The target is phosphoribosylanthranilate isomerase from Bacteroidota, an enzyme of tryptophan biosynthesis.

Target sequence: MSLVTKVKAANITNLSDARYCAGMGVDWIGFPVSEINPIRFTEITGWLSGPQWVIELDKQPWPAPAEYPITLWQCSLQDLELTQQFPGKMMVAMDVQQWEHAEILHANRHRIEAIVISGYFNNTDVDRNTIAAISKLFPVLIDVSTTPYTLSEILSWNITGINVHGTSEQRPGLKDYAQLADVLEKLETE

The starting design, a 94-residue minibinder: DYDFEELKRKLDEIEDEADSLSYELKVNDKLWIFLFIRLVKINGKKLYKMRAFASIKDKKKKSPKIVKLKSFLFPEDNLEDVVEKAIEEFEKEV

Here is the predicted structure of the unmutated complex.
């Protein structure tokens, strides 16, 4: 059983979300360094298989790369030039307006795994055209939590996939993941 | 087996459709079950929707086998029957 598109689950901070996403067949699970230290990362991933693990460099200071046994990271566009010490590949998070800085992306093309489009949208038609242009040059994931487009529209585009977010846990075992579950259930193949 | 009364107490704490429960059942050394239950209201009726996953250990493999079931939709009175049905389905995979 699989999903109709590739999915990255971002900002995963607990075993329950990671377990759910892995069970549903998510392709990438991202762990923010601000919440998930190397010991916790090892504990969570030791229970799971299937997805590629991504360490999200969401807050400085960053750990030494050797502390995490992985080769796929995520940073913002503004941090990209600061990440040369991180081995392997980089996912780059940006909003569609930052495409005006495309020269930085081209200079780092050899180590970019994907572009994660999130954040601010000004004009849906112009922004759609920009996303199409990016997609011709880089694999693109669209963050469904920040987009003015419907899931049905996004799935019709020639892109790599989507980005979804984890949830917070209100009490042990009690959390708000209805939005995450609703999105992933809509993506299941029959 | 598992503490059904604990599960039921935790389920009774869900009061909002935005809320959900995740619950772990270690059936034995080979079979761990994870339940994700959320509240759903349909025509004013309070129901629960459950997804169940199992991690099945195989000593011949480095990674456990992950199995999932289709969603269960049920009123609270059926919780025990639904959980037992999920366990039975997963035991067939062991």
């Amino acid at each position: 059983m699989s999903l109709v598109t590739k999915v990255k689950a971002a900002n995963i901070t607990n075993l329950s979300d990671a377990r759910y996403c892995a069970g549903m067949g998510v392709d990438w699970i991202g762990f923010p360094v601000s919440e998930i230290n190397p010991i916790r990362f090892t504990e969570i991933t030791g229970w799971l298989s299937g997805p590629q693990w991504v360490i999200e460099l969401d807050k400085q200071p960053w750990p030494a790369p050797a502390e995490y046994p992985i080769t796929l990271w995520q940073c913002s566009l503004q941090d990209l030039e600061l990440t040369q010490q991180f081995p392997g590949k980089m996912m780059v998070a940006m909003d569609v307006q930052q495409w005006e800085h495309a020269e930085i992306l081209h200079a780092n093309r050899h180590r970019i795994e994907a572009i994660v489009i999130s954040g601010y949208f000004n004009n849906t038609d112009v922004d759609r055209n920009t996303i199409a242009a990016i997609s011709k040059l880089f694999p693109v994931l669209i963050d469904v939590s920040t987009t003015p487009y419907t899931l049905s529209e996004i799935l019709s585009w020639n892109i790599t996939g989507i980005n979804v977010h984890g949830t917070s846990e209100q009490r042990p075992g009690l959390k708000d993941y209805a939005q995450l579950a609703d999105v992933l259930e809509k993506l299941e193949t029959e | 087996d598992y503490d059904f009364e604990e599960l039921k107490r935790k389920l009774d704490e869900i009061e909002d459709e935005a809320d959900s429960l995740s619950y772990e059942l270690k059936v034995n050394d080979k079979l761990w079950i994870f339940l994700f239950i959320r509240l759903v209201k349909i025509n004013g009726k309070k129901l629960y929707k459950m997804r169940a996953f199992a991690s099945i250990k195989d000593k011949k493999k480095k990674s456990p086998k992950i199995v999932k079931l289709k969603s269960f939709l049920f009123p609270e009175d059926n919780l025990e029957d639904v959980v037992e049905k999920a366990i039975e389905e997963f035991e067939k995979e062991v």

The target's site spans a helix running through Ser16 to Met24, a patch around Trp47, and a loop from Gly173 to Tyr177 that leads into an acidic helix. Every effect comes from comparing modelled interfaces, so structures and outcomes alike are computed, not measured. Each mutant makes changes to the template, meaning the best binder so far.

What's the effect of S20I with F36V on binding? The binder's Ser20 hydrogen-bonds to the target's Lys175 backbone, and its Phe36 lies against the target's Ser16, Tyr20 and Tyr177.

Prediction: Negative. The mutant cannot be placed reliably on the target. Isoleucine may crowd the loop, or valine may leave the aromatic pocket underfilled.

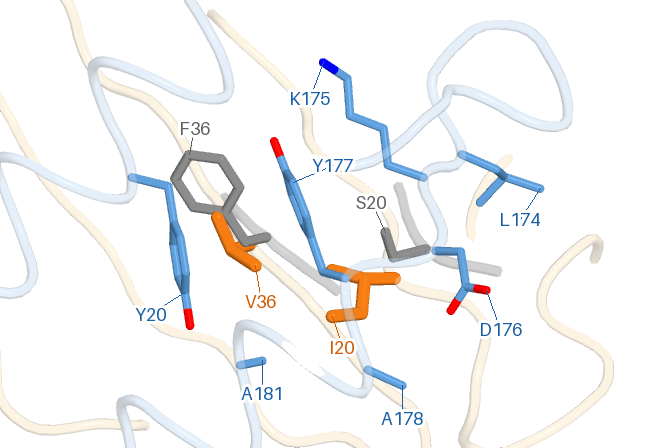
S20I and F36V near the target's Tyr20, Lys175 and Tyr177, with old side chains gray, new ones orange and target residues blue. These views use one predicted model apiece and draw its polar contacts as dashes; the text counts only contacts that most of the models share.

Is the S20A, I66Y mutant likely to gain or lose affinity? Besides bonding to the target's Lys175, binder Ser20 touches its Tyr177, while binder Ile66 only grazes its Gly23 and Ser49.

Prediction: Likely to gain, and this becomes the template. Ala20 keeps the backbone pairing, and binder Ala18 now pairs with the target's Tyr177 and Ala178. Tyr66 covers the target's Ala22, Gly23 and Leu48 and hydrogen-bonds to its Arg19 backbone. Either change could be responsible.

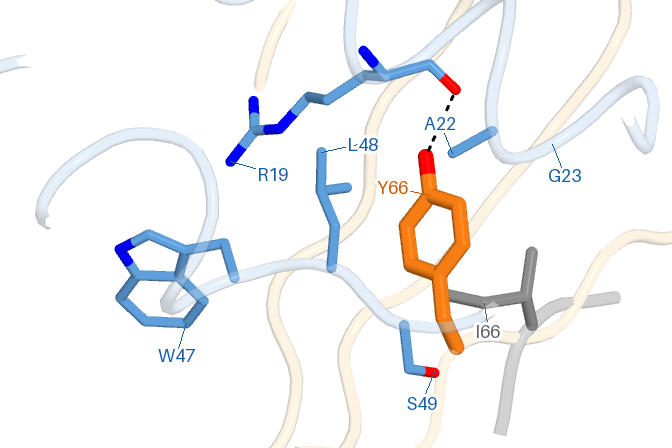
I66Y beside the target's Arg19, Ala22, Gly23 and Leu48.

Does E13K with F36R make binding stronger or weaker? The binder's Glu13 forms a salt bridge with the target's Arg171, and its Phe36 contacts the target's Tyr20 and Tyr177.

Prediction: Weaker. Lys13 has no lasting partner, and Arg36 turns to the target's Asp182 and Glu185. The binder shifts and loses backbone pairing with the target's Lys175, Tyr177 and Ala178, which the new salt bridges apparently cannot offset.

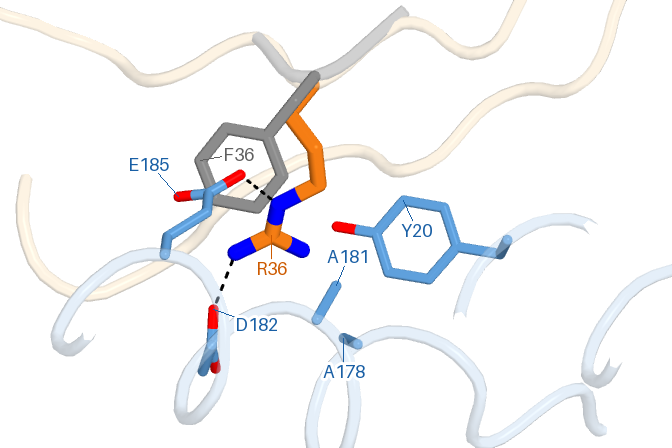
F36R near the target's Tyr20, Asp182 and Glu185, with the old binder laid onto the new pose.

What's the verdict on L21H, S55M and K57I together? Binder Leu21 brushes the target's Gly173. Binder Ser55 and Lys57 both touch the target's Trp47, the serine also hydrogen-bonding to its backbone.

Prediction: Detrimental. His21 gains a hydrogen bond to the target's Gly173, but Met55 loses the one to Trp47, and Ile57 and binder Trp32 lose touch with that residue. A looser hold there plausibly outweighs the gain.

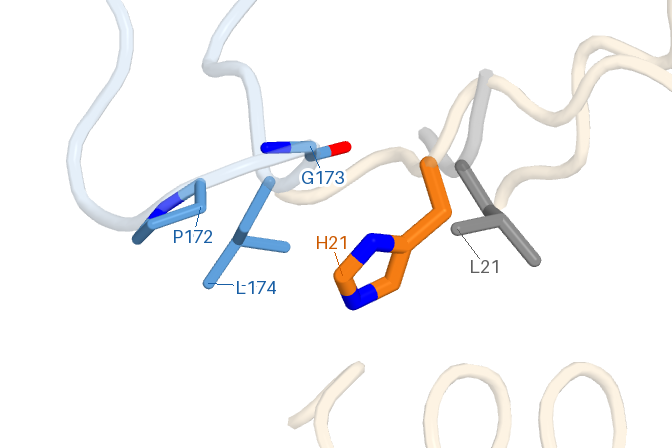
L21H beside the target's Pro172, Gly173 and Leu174.

How do K49R and K68R affect binding? These binder lysines form salt bridges with the target's Glu185 and Glu188, respectively.

Prediction: Positively, and both are kept. Neither salt bridge survives in this model, but Arg68 reaches the target's Met1 and hydrogen-bonds to its Gly23 backbone. Arginine's broad guanidinium group may suit that helix end, though the two changes are not tested apart.

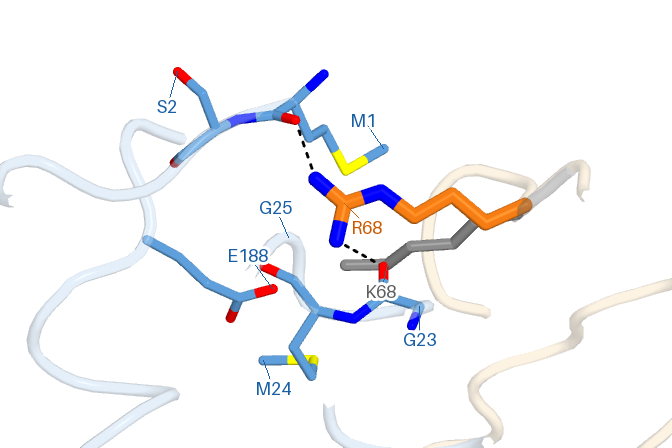
K68R among the target's Met1, Gly23 and Glu188.

Would W32R with K41E raise or lower affinity? The binder's Trp32 rests on the target's Trp47, while its Lys41 makes no stable contact.

Prediction: Likely to raise it, giving a new template. Glu41 stays clear of the target. Arg32 still meets Trp47, perhaps through a cation–π interaction, but also approaches the target's like-charged Arg19. The contacts offer no clear explanation.

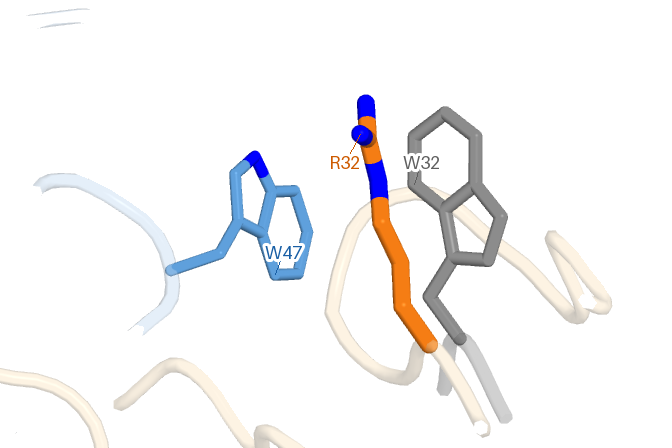
W32R beside the target's Trp47.

Stronger or weaker with E24A and K30N? Binder Glu24 has a salt bridge to the target's Arg19, and binder Lys30 skims the target's Trp47.

Prediction: Stronger, so both carry forward. Ala24 and Asn30 only graze those same residues, and binder Ser22 gains contact with the target's Gly173. The salt bridge seems dispensable, but the source of the gain is unclear.

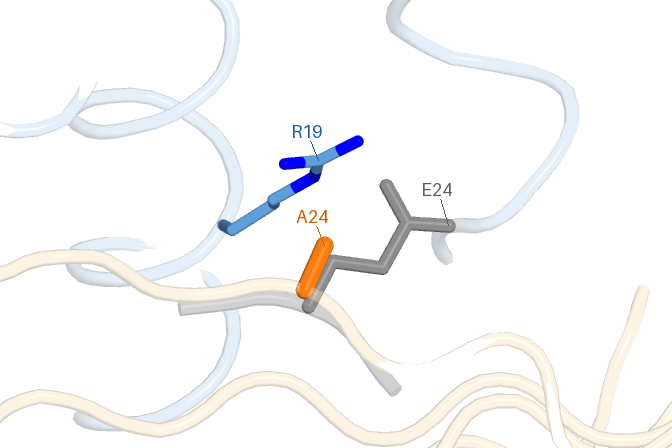
E24A next to the target's Arg19.

How should A24L with F36M be judged? Binder Ala24 is just within reach of the target's Arg19, while binder Phe36 nestles among the target's Ser16, Arg19, Tyr20 and Tyr177.

Prediction: Strongly detrimental. Leu24 leans on Arg19, and Met36 retains the tyrosines but loses Ser16 and Arg19. A flexible chain may fill this pocket less well than a flat ring, or the leucine may crowd its neighbours.

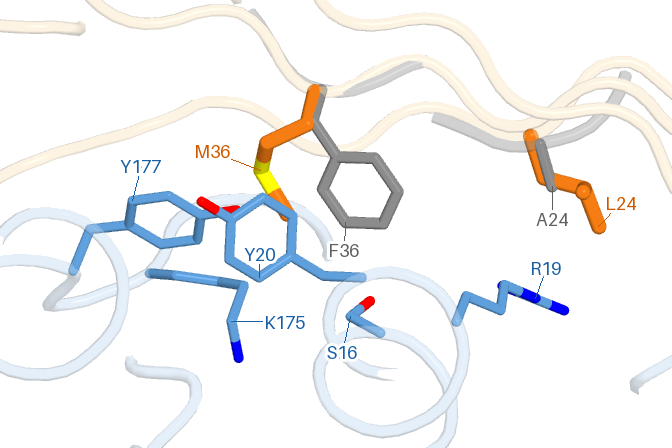
F36M and A24L near the target's Ser16, Arg19, Tyr20 and Tyr177.

What do S22F and R51Y do to binding? The binder's Ser22 hydrogen-bonds to the target's Ser16 and Gly173. Its Arg51 lies over the target's Tyr20 and Met24, with salt bridges to Glu185 and Glu188.

Prediction: The effect is about neutral, and the template stays. Phe22 contacts the target's Ser16, Arg19 and Tyr20, while binder Phe36 loses Ser16 and Arg19. Tyr51 trades its salt bridges for a hydrogen bond to Glu188. Gains and losses may cancel.

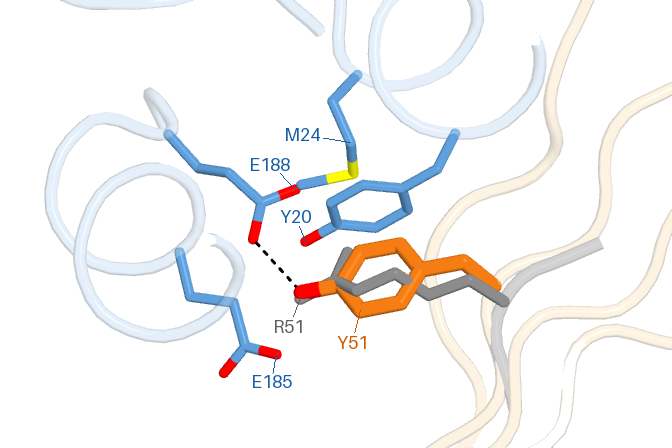
R51Y among the target's Tyr20, Met24, Glu185 and Glu188.

Is affinity likely to rise or fall with A18S, K57R and P75E? Binder Ala18 lightly touches the target from Lys175 to Ala178, binder Lys57 rests on the target's Trp47, and binder Pro75 has no regular partner.

Prediction: Likely to rise, and all three join the template. Ser18 and Glu75 make little or no contact. Arg57 keeps Trp47 and adds a hydrogen bond to the target's Gly46 backbone. Binder Asp19 and Leu21 also gain bonds to the target's Lys175 and Tyr177, though binder Glu13 loses its salt bridge. Both patches may contribute.

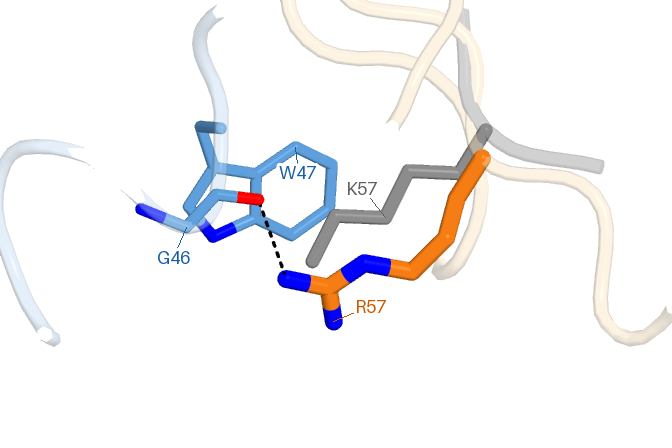
K57R beside the target's Gly46 and Trp47.

Is the S18Y, I37V, S55W mutant a stronger or weaker binder? Its changes replace Ser18, which grazes the target's Lys175 and Ala178, Ile37, whose backbone bonds to the target's Tyr177, and Ser55, which bonds to the target's Trp47 backbone.

Prediction: Much weaker. No dependable binding arrangement emerges. Bulky rings replacing small serines may prevent a close fit, but no single change can be blamed.

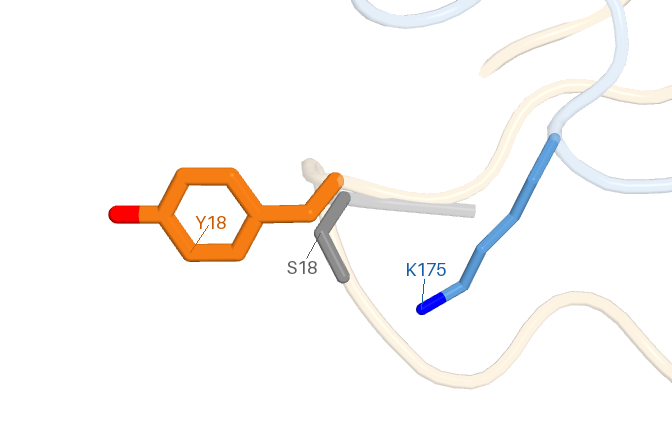
S18Y near the target's Lys175, with the mutant laid onto the template's pose.

Verdict on M50I with Y66L? Binder Met50 has no consistent target contact. Binder Tyr66 bonds to the target's Arg19 backbone and covers its Ala22, Gly23, Leu48 and Ser49.

Prediction: Detrimental. Ile50 stays out of contact, Leu66 retains only Ala22, and binder Arg51 slips off the target's Tyr20 and Met24. The reduced coverage may contribute, as may an indirect effect of M50I.

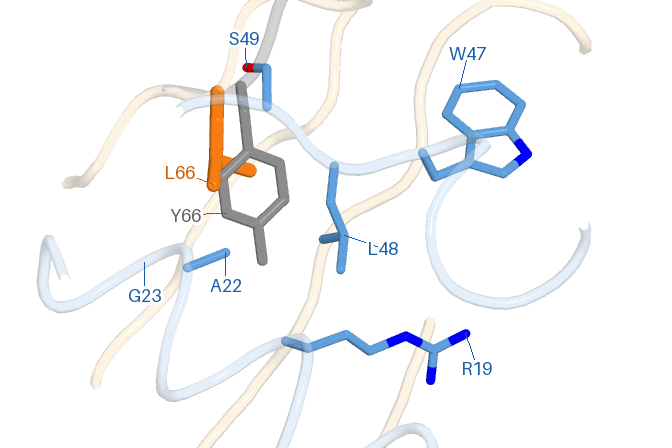
Y66L near the target's Arg19, Ala22, Gly23 and Leu48.

And what's the effect of Y66L with F72V? Binder Tyr66 starts with those same contacts, while binder Phe72 does not steadily engage the target.

Prediction: Roughly neutral, leaving the template in place. Leu66 again keeps only the target's Ala22, Val72 adds nothing, and several contacts with the target's Tyr177 disappear. The contacts don't explain the tie, but losing Tyr66 is evidently not always costly.

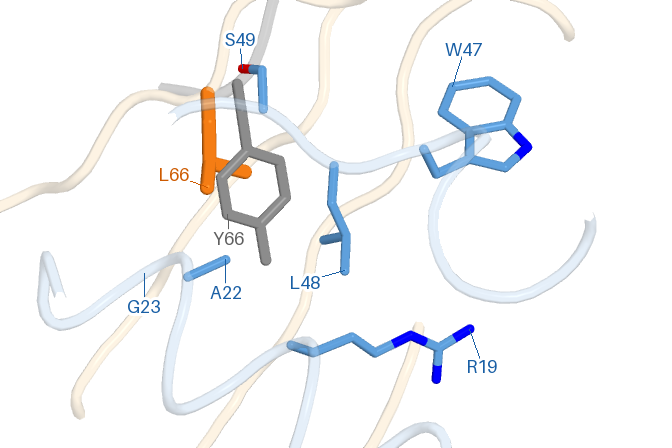
Y66L beside the target's Ala22, Leu48 and Ser49.

Do D19M and F34Q gain or lose affinity? The binder's Asp19 touches the target's Leu174 and forms a salt bridge with its Lys175. The binder's Phe34 lies along the target's Arg19.

Prediction: Likely to lose a great deal. Met19 keeps Leu174 but cannot pair with the lysine's charge, and neighbouring binder residues lose contacts with the target's Tyr177 and Ala178. Gln34 hydrogen-bonds to Arg19, which may be a poor substitute for an aromatic face.

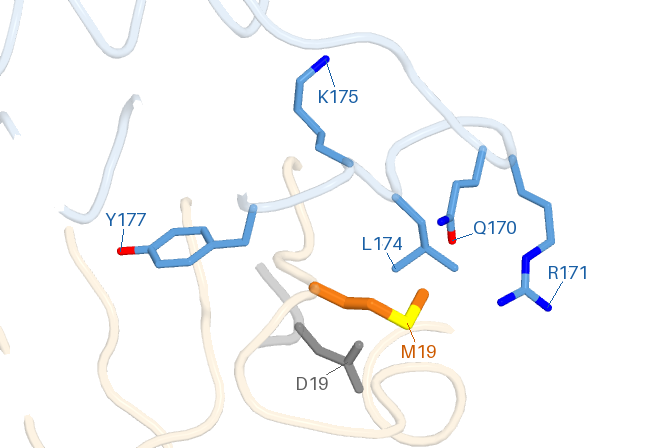
D19M beside the target's Leu174, Lys175 and Tyr177.

Stronger or weaker for R38M with F53M? Binder Arg38 touches the target's Tyr177 and forms salt bridges with its Asp182 and Glu185. Binder Phe53 covers the target's Tyr20, Gly23 and Met24.

Prediction: Far weaker. Met53 keeps the same neighbours, but Met38 contacts only the target's Ala181, and the binder's hold on the Lys175 loop loosens. Lost charge pairing is a plausible cause, although the missing ring may matter too.

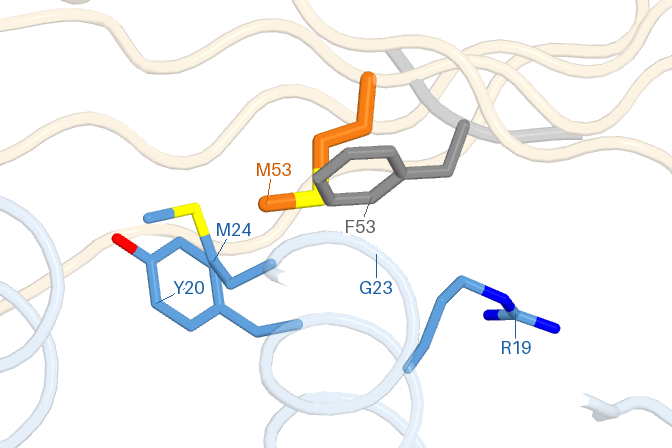
F53M against the target's Tyr20, Gly23 and Met24.

The best design overall is the template that carries S20A, I66Y, K49R, K68R, W32R, K41E, E24A, K30N, A18S, K57R and P75E. It is predicted to bind far better than the start, through a confidently modelled interface.

Final sequence: DYDFEELKRKLDEIEDESDALSYALKVNDNLRIFLFIRLVEINGKKLYRMRAFASIRDKKKKSPKYVRLKSFLFEEDNLEDVVEKAIEEFEKEV

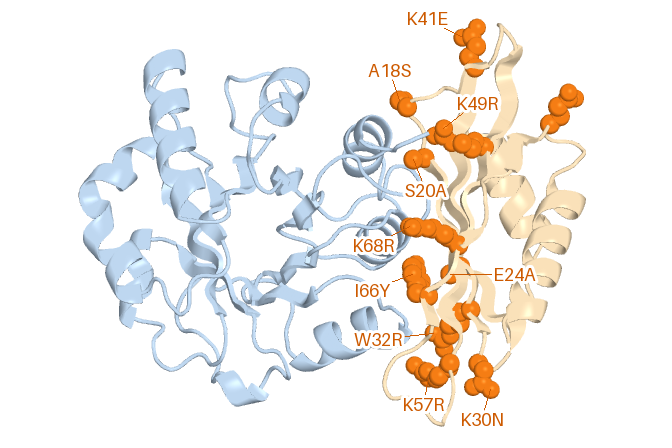
The final complex, with the target pale blue, the binder pale orange and side chains that differ from the start as orange spheres.

So what does this target want? Since changes always come in groups, each preference is an inference. The predictions favor binder phenylalanines at 34, 36 and 53 against the target helix bearing Arg19 and Tyr20. Along the target's Lys175 loop, they favor an acid at binder position 19, small residues at 18 and 20, and backbone hydrogen bonds to Tyr177. Binder Arg38 suits the target's Asp182 and Glu185, while binder Ser55 and Arg57 suit the backbone around its Trp47. Arginine at 32 and 68 and alanine at 24 accompany predicted gains. Tyrosine at 66 fits well, though it and Arg51 appear replaceable in some combinations.

The predictions discourage adding bulk at binder positions 18, 20 and 55, giving up the rings at 34, 36 and 53, and removing the charges at 19 and 38.